# Design review: a minibinder against inosose dehydratase

Target, inosose dehydratase: MNDEEWDLLTGGLNRLGRIAKEKGMVLTFHHHMGTVVQTEEEIDRFMASVDPELVFLLFDSGHLSFAGIDPEKVLRKYVDRVRHVHLKDLRKRVVEQSRNEKWSFLKGVREGTFTVPGDGDVDFAPIFKILEEADYRGWVVVEAEQDPAKANPLEYALKARKYIAKHTGL

Starting binder: FRDVRIAFRMPPESKATQLMDAGAPIIVFLELTRPDGSTIGLAITRDGDLLVIDGDEISRYRLN

The two are predicted to dock like this:
């Protein structure tokens, strides 16, 4: 995107964030892989360009890890501007295979790229510590997009709940 | 931790993932969180559309 396109995007989002605030809602930006704003440099530019009182960050550990970005680094930088959290764990072996075989994103999801916190390769301990030290308040969502034939949703939700309780007391 | 709430969303794939797999030209994804904690997904496309994702429904609006 060029500078004019960046200005139009961020200006529009500031307006949307103001409308959301007036209605008692919170607007968060989701750094989803496969979009224009997904790399660490792009995230940094986005966050510098939007109004910190109007447009906040949705922290997603899985998508950052998938993009090759250290989730701890990003969270430490922006934790005071985070208002929504997705705890998504990731299997590095599957990510490597998806890249080597040039799978679509959805194919990677179905092959087990993502899983619940504690079941993959993301180190959540520093993530939980940063959130606690910053006095984060709001939602923490476990969203593991998994093939239900390979990962029973109830079993995996219970596994994640136990992991989160053990490591956070929540 | 104070005032932290945990939710579980266990779909096989999210609507965002489905849009990406369909080749939608998405610039950015966003979420609006209502006071009750429910969320509405938003996607802005290169073509100047706003996609509103509410549960299983996707609505399209022209931005201008």
């Amino acid at each position: 995107m060029n500078d004019e396109e960046w200005d139009l995007l961020t200006g529009g989002l500031n307006r949307l964030g103001r409308i959301a605030k007036e209605k008692g809602m919170v607007l968060t930006f989701h750094h989803h892989m496969g979009t224009v704003v997904q790399t660490e440099e792009e995230i940094d530019r986005f966050m510098a360009s939007v109004d910190p009182e109007l447009v906040f960050l949705l922290f997603d550990s899985g998508h950052l890890s998938f993009a090759g970005i250290d989730p701890e680094k990003v969270l430490r930088k922006y934790v005071d501007r985070v208002r929504h959290v997705h705890l998504k764990d990731l299997r590095k072996r599957v990510v490597e295979q998806s890249r080597n075989e040039k799978w679509s994103f959805l194919k990677g999801v179905r092959e087990g790229t993502f899983t619940v916190p504690g079941d993959g390769d993301v180190d959540f301990a520093p993530i939980f510590k940063i959130l606690e030290e910053a006095d984060y308040r709001g939602w923490v969502v476990v969203e593991a997009e998994q093939d239900p034939a390979k990962a029973n949703p109830l079993e995996y939700a219970l596994k994640a709940r136990k992991y989160i309780a053990k490591h956070t007391g929540l | 931790f104070r005032d932290v709430r945990i939710a579980f969303r266990m779909p096989p794939e999210s609507k965002a993932t489905q849009l990406m797999d369909a080749g939608a030209p998405i610039i950015v994804f966003l979420e609006l969180t209502r006071p009750d904690g429910s969320t509405i997904g938003l996607a802005i496309t290169r073509d100047g559309d706003l996609l509103v994702i509410d549960g299983d429904e996707i609505s399209r609006y022209r931005l201008n």

All structures and binding effects here are predictions from modelled interfaces, not measurements.

## Round 1: M20Y

M20Y is predicted to be neutral. In the binder's first helix, methionine touches target G34, while the larger tyrosine also reaches M33 and F105. Elsewhere, binder S14 loses a hydrogen bond to target E145, which may offset the gain. The starting design remains the parent sequence.

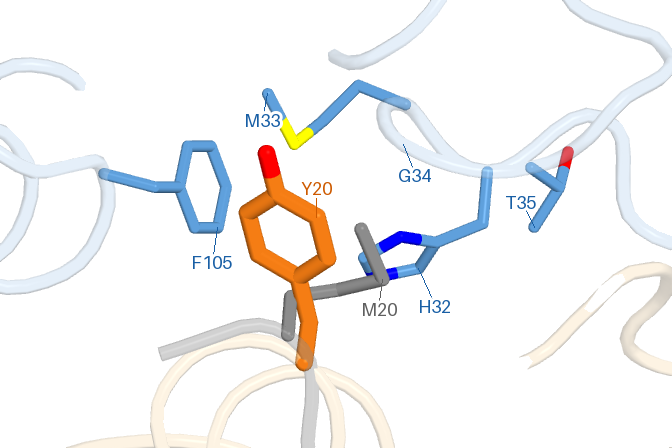
M20Y, with the old side chain gray, the new one orange, and target residues including M33, G34 and F105 blue. Here and below, any dashes link polar atoms that lie close in one sampled model; a bond that most other predictions lack is treated as absent in the text.

## Round 2: F8I

F8I is expected to make no difference and is not kept. On the binder's first strand, isoleucine meets target V142, A157 and R161 just as phenylalanine does, suggesting that this patch can be covered without an aromatic ring.

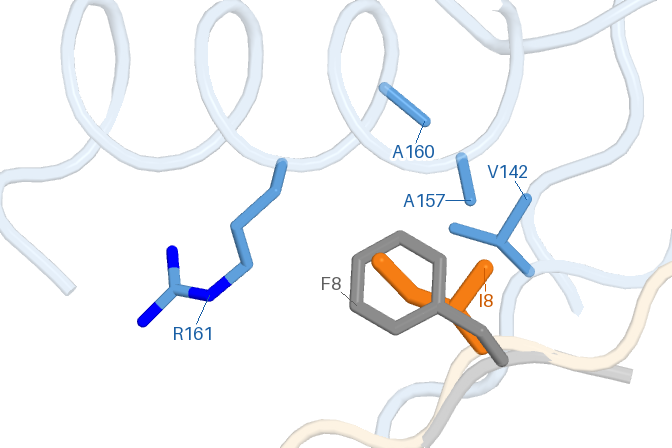
F8I beside target V142, A157, A160 and R161.

## Round 3: F29L

The predicted effect of F29L is neutral. This second-strand position keeps its backbone hydrogen bond with target H30 and still lies against H32 and T35. A smaller hydrophobic side chain appears to serve equally well, and the binder retains F29.

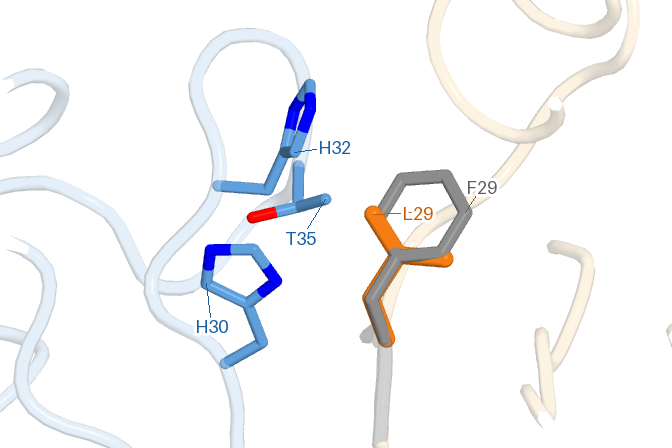
F29L with target H30, H32 and T35.

## Round 4: V28E

V28E is predicted to leave binding about the same, so valine stays. On the second strand, valine contacts target F29, and glutamate extends to V37 as well. Its flexible stem may supply nonpolar contact while keeping the charge clear of these hydrophobic neighbours.

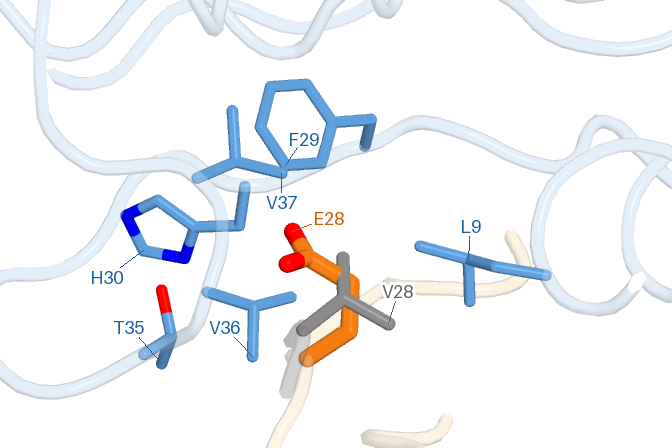
V28E among target L9, F29, V36 and V37.

## Round 5: T17S

T17S is expected neither to help nor to hurt. Serine preserves this helix position's hydrogen bond to target E145 and its contact with F105, but no longer reaches L106. Threonine's methyl group therefore looks dispensable, though the swap is not adopted.

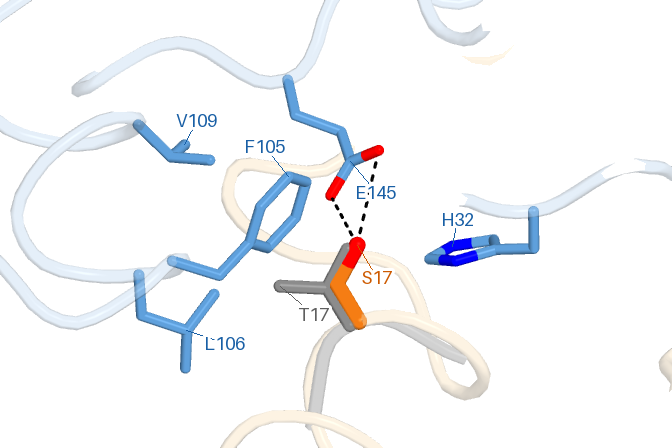
T17S near target F105, L106 and E145.

## Round 6: L42M

L42M is predicted to be neutral and is set aside. Both side chains only graze target L16 and L27 from the binder's third strand, probably too lightly for an exchange of similar hydrophobic residues to matter.

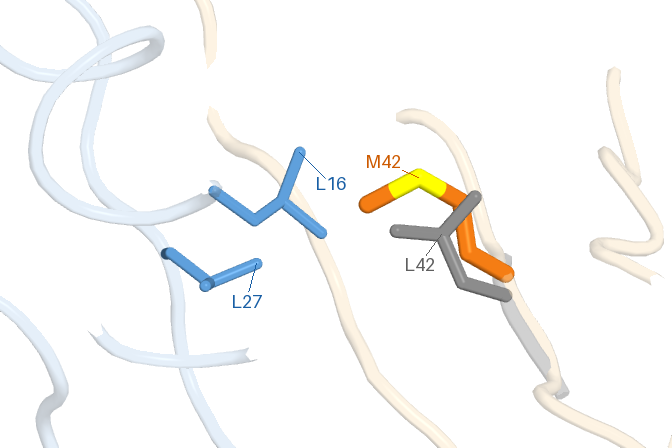
L42M with target L16 and L27.

## Round 7: F1M

F1M is predicted to be beneficial and enters the parent sequence. At the binder's N-terminus, either residue rests against target L131, E132, T168 and L170. Flexible methionine may fit this surface more comfortably than a rigid ring, but the unchanged contacts do not explain the gain.

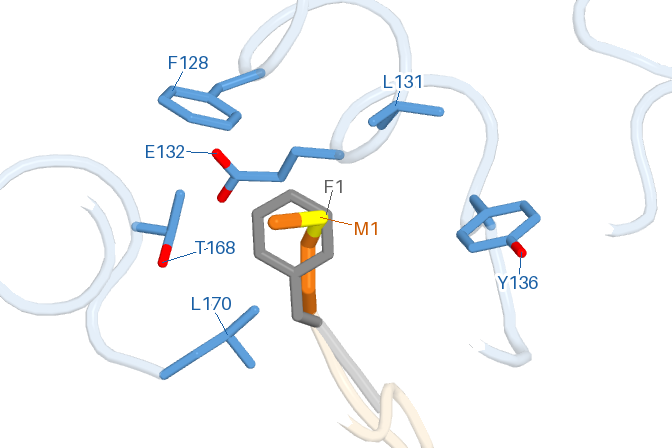
F1M among target L131, E132, T168 and L170.

## Round 8: I27L

I27L has a neutral predicted effect on the new parent sequence and is dropped. Leucine maintains the second strand's backbone hydrogen bond and side-chain contact with target V36. It gives up isoleucine's contact with target L9, apparently at little cost.

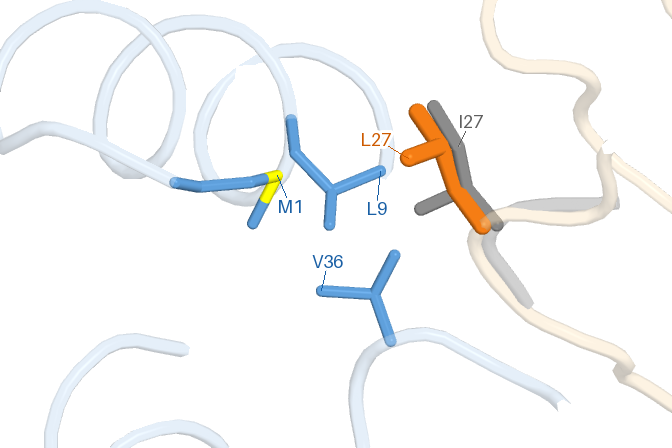
I27L beside target M1, L9 and V36.

## Round 9: A7R

A7R is expected to help, and it joins F1M in the parent sequence. Like alanine, arginine lies against target W139 while its first-strand backbone bonds to V140 and V142. Elsewhere, binder I27 gains target M1 and binder L32 loses target M25. A long, cationic side chain can interact favourably with a tryptophan ring, although the contacts alone do not establish that cause.

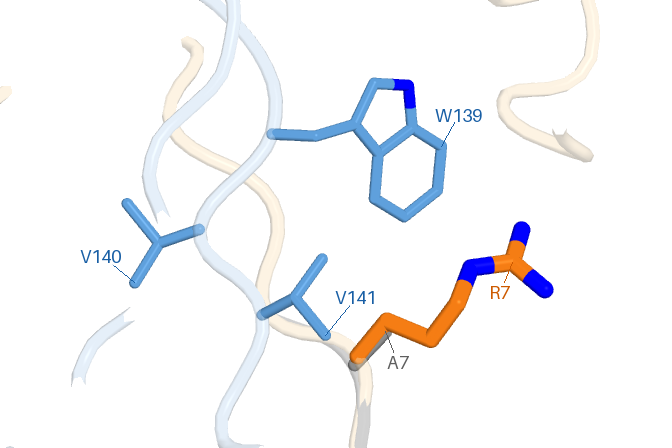
A7R with target W139, V140 and V141.

## Round 10: I26N

With I26N, the binder is predicted to bind more weakly, so isoleucine stays. In the loop before the second strand, I26 sits against target T35, whereas asparagine only skims G34, T35 and V36. Neighbouring binder I27 also loses its backbone bond with target V37 and its contact with target M1. Hydrophobic bulk here may steady the start of the strand.

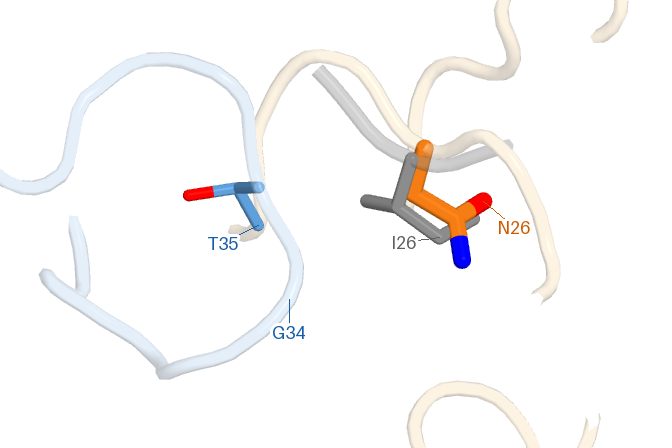
I26N near target G34 and T35.

## Round 11: D3N

D3N is predicted to be neutral and is not carried forward. Removing the charge from this loop residue breaks its salt bridge with target R137, while contact with R137 and the backbone bond to G138 survive. The salt bridge seems to contribute little.

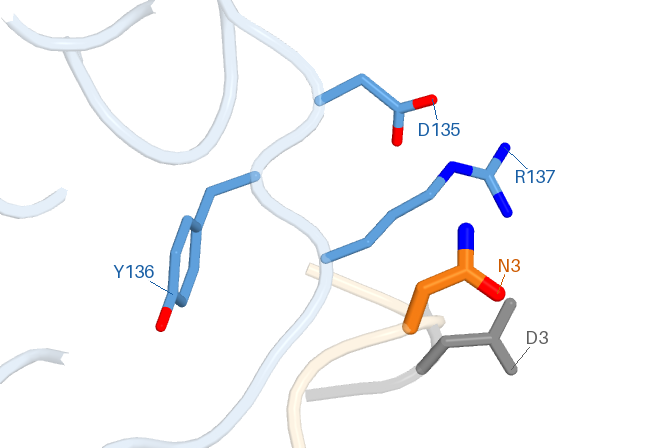
D3N alongside target D135, Y136 and R137.

## Round 12: R5M

R5M is expected to leave binding unchanged, and arginine is retained. Methionine keeps the first strand's backbone bonds with target G138 and V140, still lies against W139, and adds packing with G138. A positive charge appears unnecessary here.

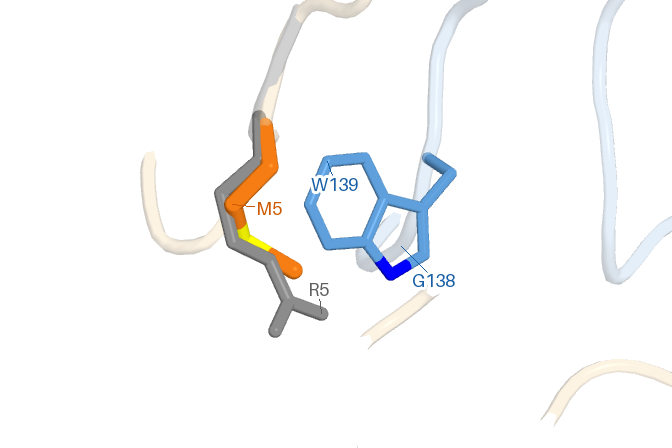
R5M with target G138 and W139.

## Round 13: R5I

The predicted effect of R5I is negative, and the swap is rejected. Isoleucine has the same target partners as arginine, but other contacts disappear: binder D3's backbone bond to target G138, binder M10 with target P153, and binder A16 with target H32. Since arginine and methionine are both tolerated, branching next to the backbone may shift how the binder sits.

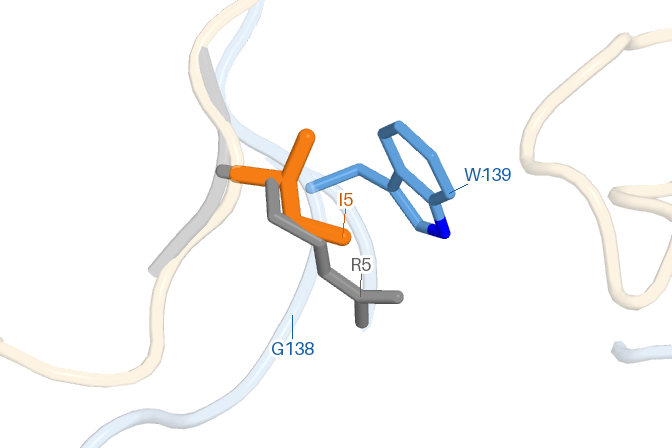
R5I with target G138 and W139.

## Round 14: I6R

I6R is predicted to be strongly deleterious and is discarded. On the first strand, isoleucine makes hydrophobic contact with target L170. Arginine still touches L170 and even hydrogen-bonds to its backbone, but brings a positive charge close to target R161. Repulsion is a likely cause, and the disturbance spreads: binder M1 and F8 lose target L170 and A157, respectively, and binder D3 loses its backbone bond to target G138.

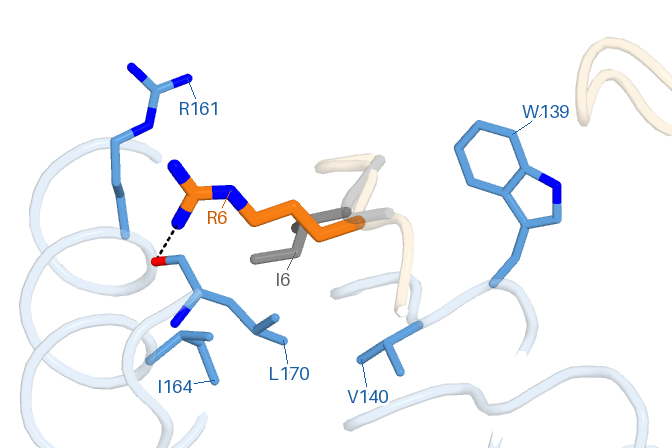
I6R among target V140, R161, I164 and L170.

## Round 15: T33V

With T33V, the binder is predicted to bind more tightly, and the swap joins F1M + A7R in the parent sequence. Replacing a hydroxyl with a methyl trades a hydrogen bond to target H84 for packing against it, while the second strand stays bonded to target V26. Binder I6 and L32 pick up target V140 and M25, respectively, and binder P35 leaves target G24 and gains a backbone hydrogen bond to W139. Threonine's hydrogen bond may not have repaid the cost of taking its hydroxyl out of water.

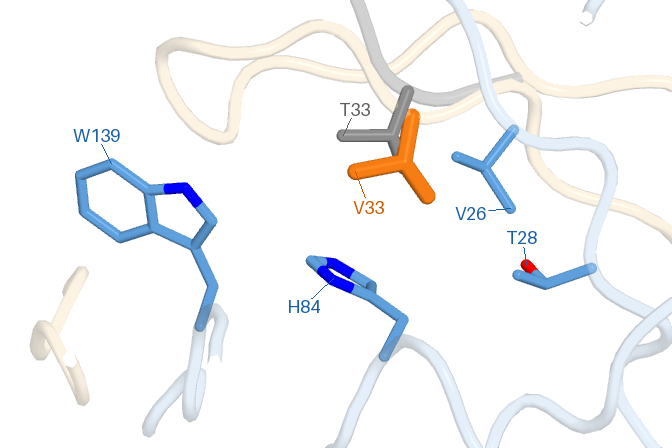
T33V near target V26, T28, H84 and W139.

## Round 16: V28F

V28F is expected to hurt and is not kept. Valine touches only target F29, while phenylalanine also reaches L9, L13, V36, V37 and F46. However, binder I26 loses target T35, and binder P12 loses its backbone bond with target Q146. Each loss also occurs in neutral rounds, so the cause is uncertain. The rigid ring may crowd a site that accommodates small valine or flexible glutamate.

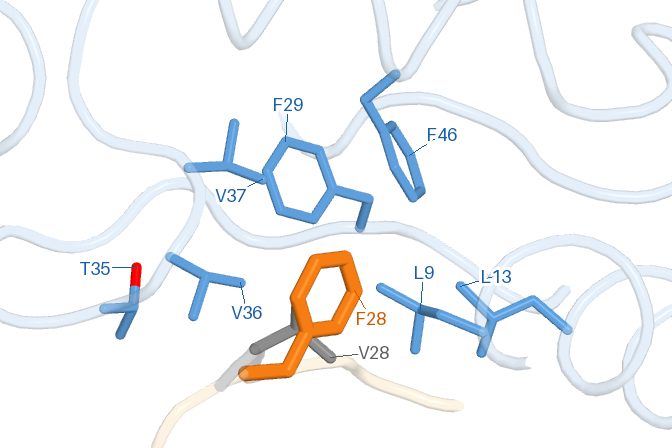
V28F among target L9, L13, F29, V37 and F46.

## Round 17: I27L

I27L, now tried with A7R + T33V in place, is again predicted to be neutral. Leucine keeps the contacts with target M1 and V36 and the backbone bond to V36, but loses the bond to V37. A new contact between binder I44 and target L13 may compensate. The parent sequence stands.

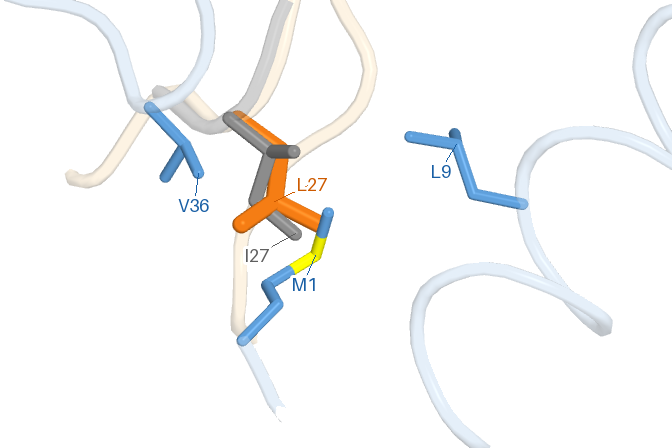
I27L with target M1, L9 and V36.

## Round 18: S14D

S14D is predicted to be deleterious, so serine remains. In the loop before the first helix, S14 hydrogen-bonds to target E145 through both backbone and side chain. Aspartate still touches E145 but loses these bonds and places a negative charge near target E143 and E145. Lost bonding and repulsion probably both contribute.

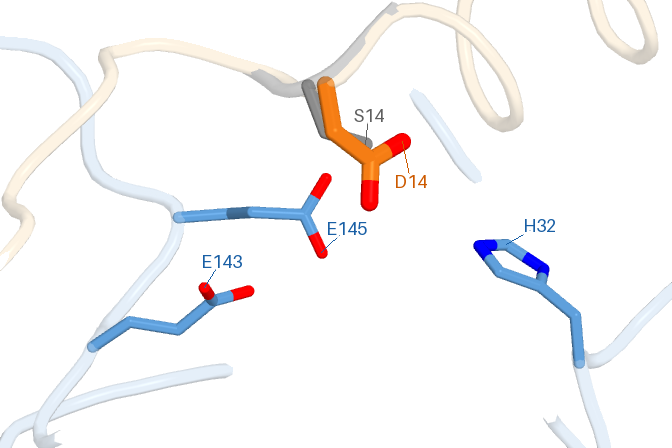
S14D beside target H32, E143 and E145.

## Final design: F1M + A7R + T33V

The best design carries these three swaps and is predicted to bind far more tightly than the starting binder, with a confidently modelled interface.

Final sequence: MRDVRIRFRMPPESKATQLMDAGAPIIVFLELVRPDGSTIGLAITRDGDLLVIDGDEISRYRLN

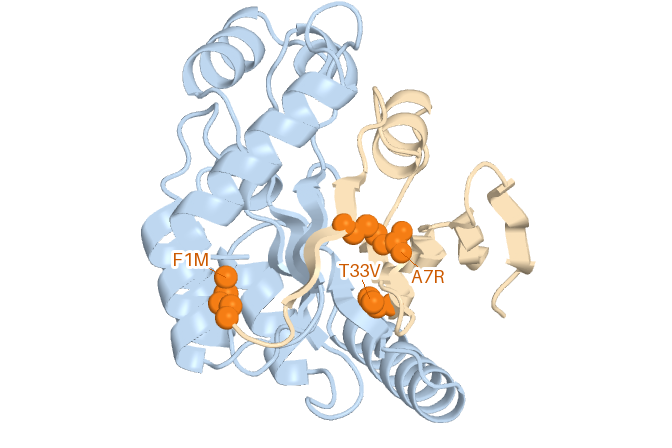
The final complex, with the target pale blue, the binder pale orange, and the side chains changed by F1M + A7R + T33V as orange spheres.

## What this target wants from a binder

The predictions favor a binder anchored by backbone pairing along two stretches. Binder positions 3, 5, 7 and 9 bond to target G138, V140 and V142, while positions 27, 29, 31 and 33 bond to target V36, V37, H30, T28 and V26. Between these stretches, binder S14 and T17 offer hydroxyls to target E145, with serine also acceptable at 17.

The favored binder side chains are methionine at 1, arginine at 7 beside target W139, and valine at 33 against target H84. Positions 6 and 26 do best with hydrophobic isoleucine among the residues tried, and position 5 suits a long, unbranched arginine or methionine. Positions 8, 27 and 29 tolerate the alternative hydrophobic residues tested, and position 3 can do without its charge.

The models argue most strongly against positive charge at binder position 6, near target R161. They also disfavor negative charge at 14, asparagine at 26, isoleucine at 5 and a bulky ring at 28, where touching more of the target still gives weaker predicted binding.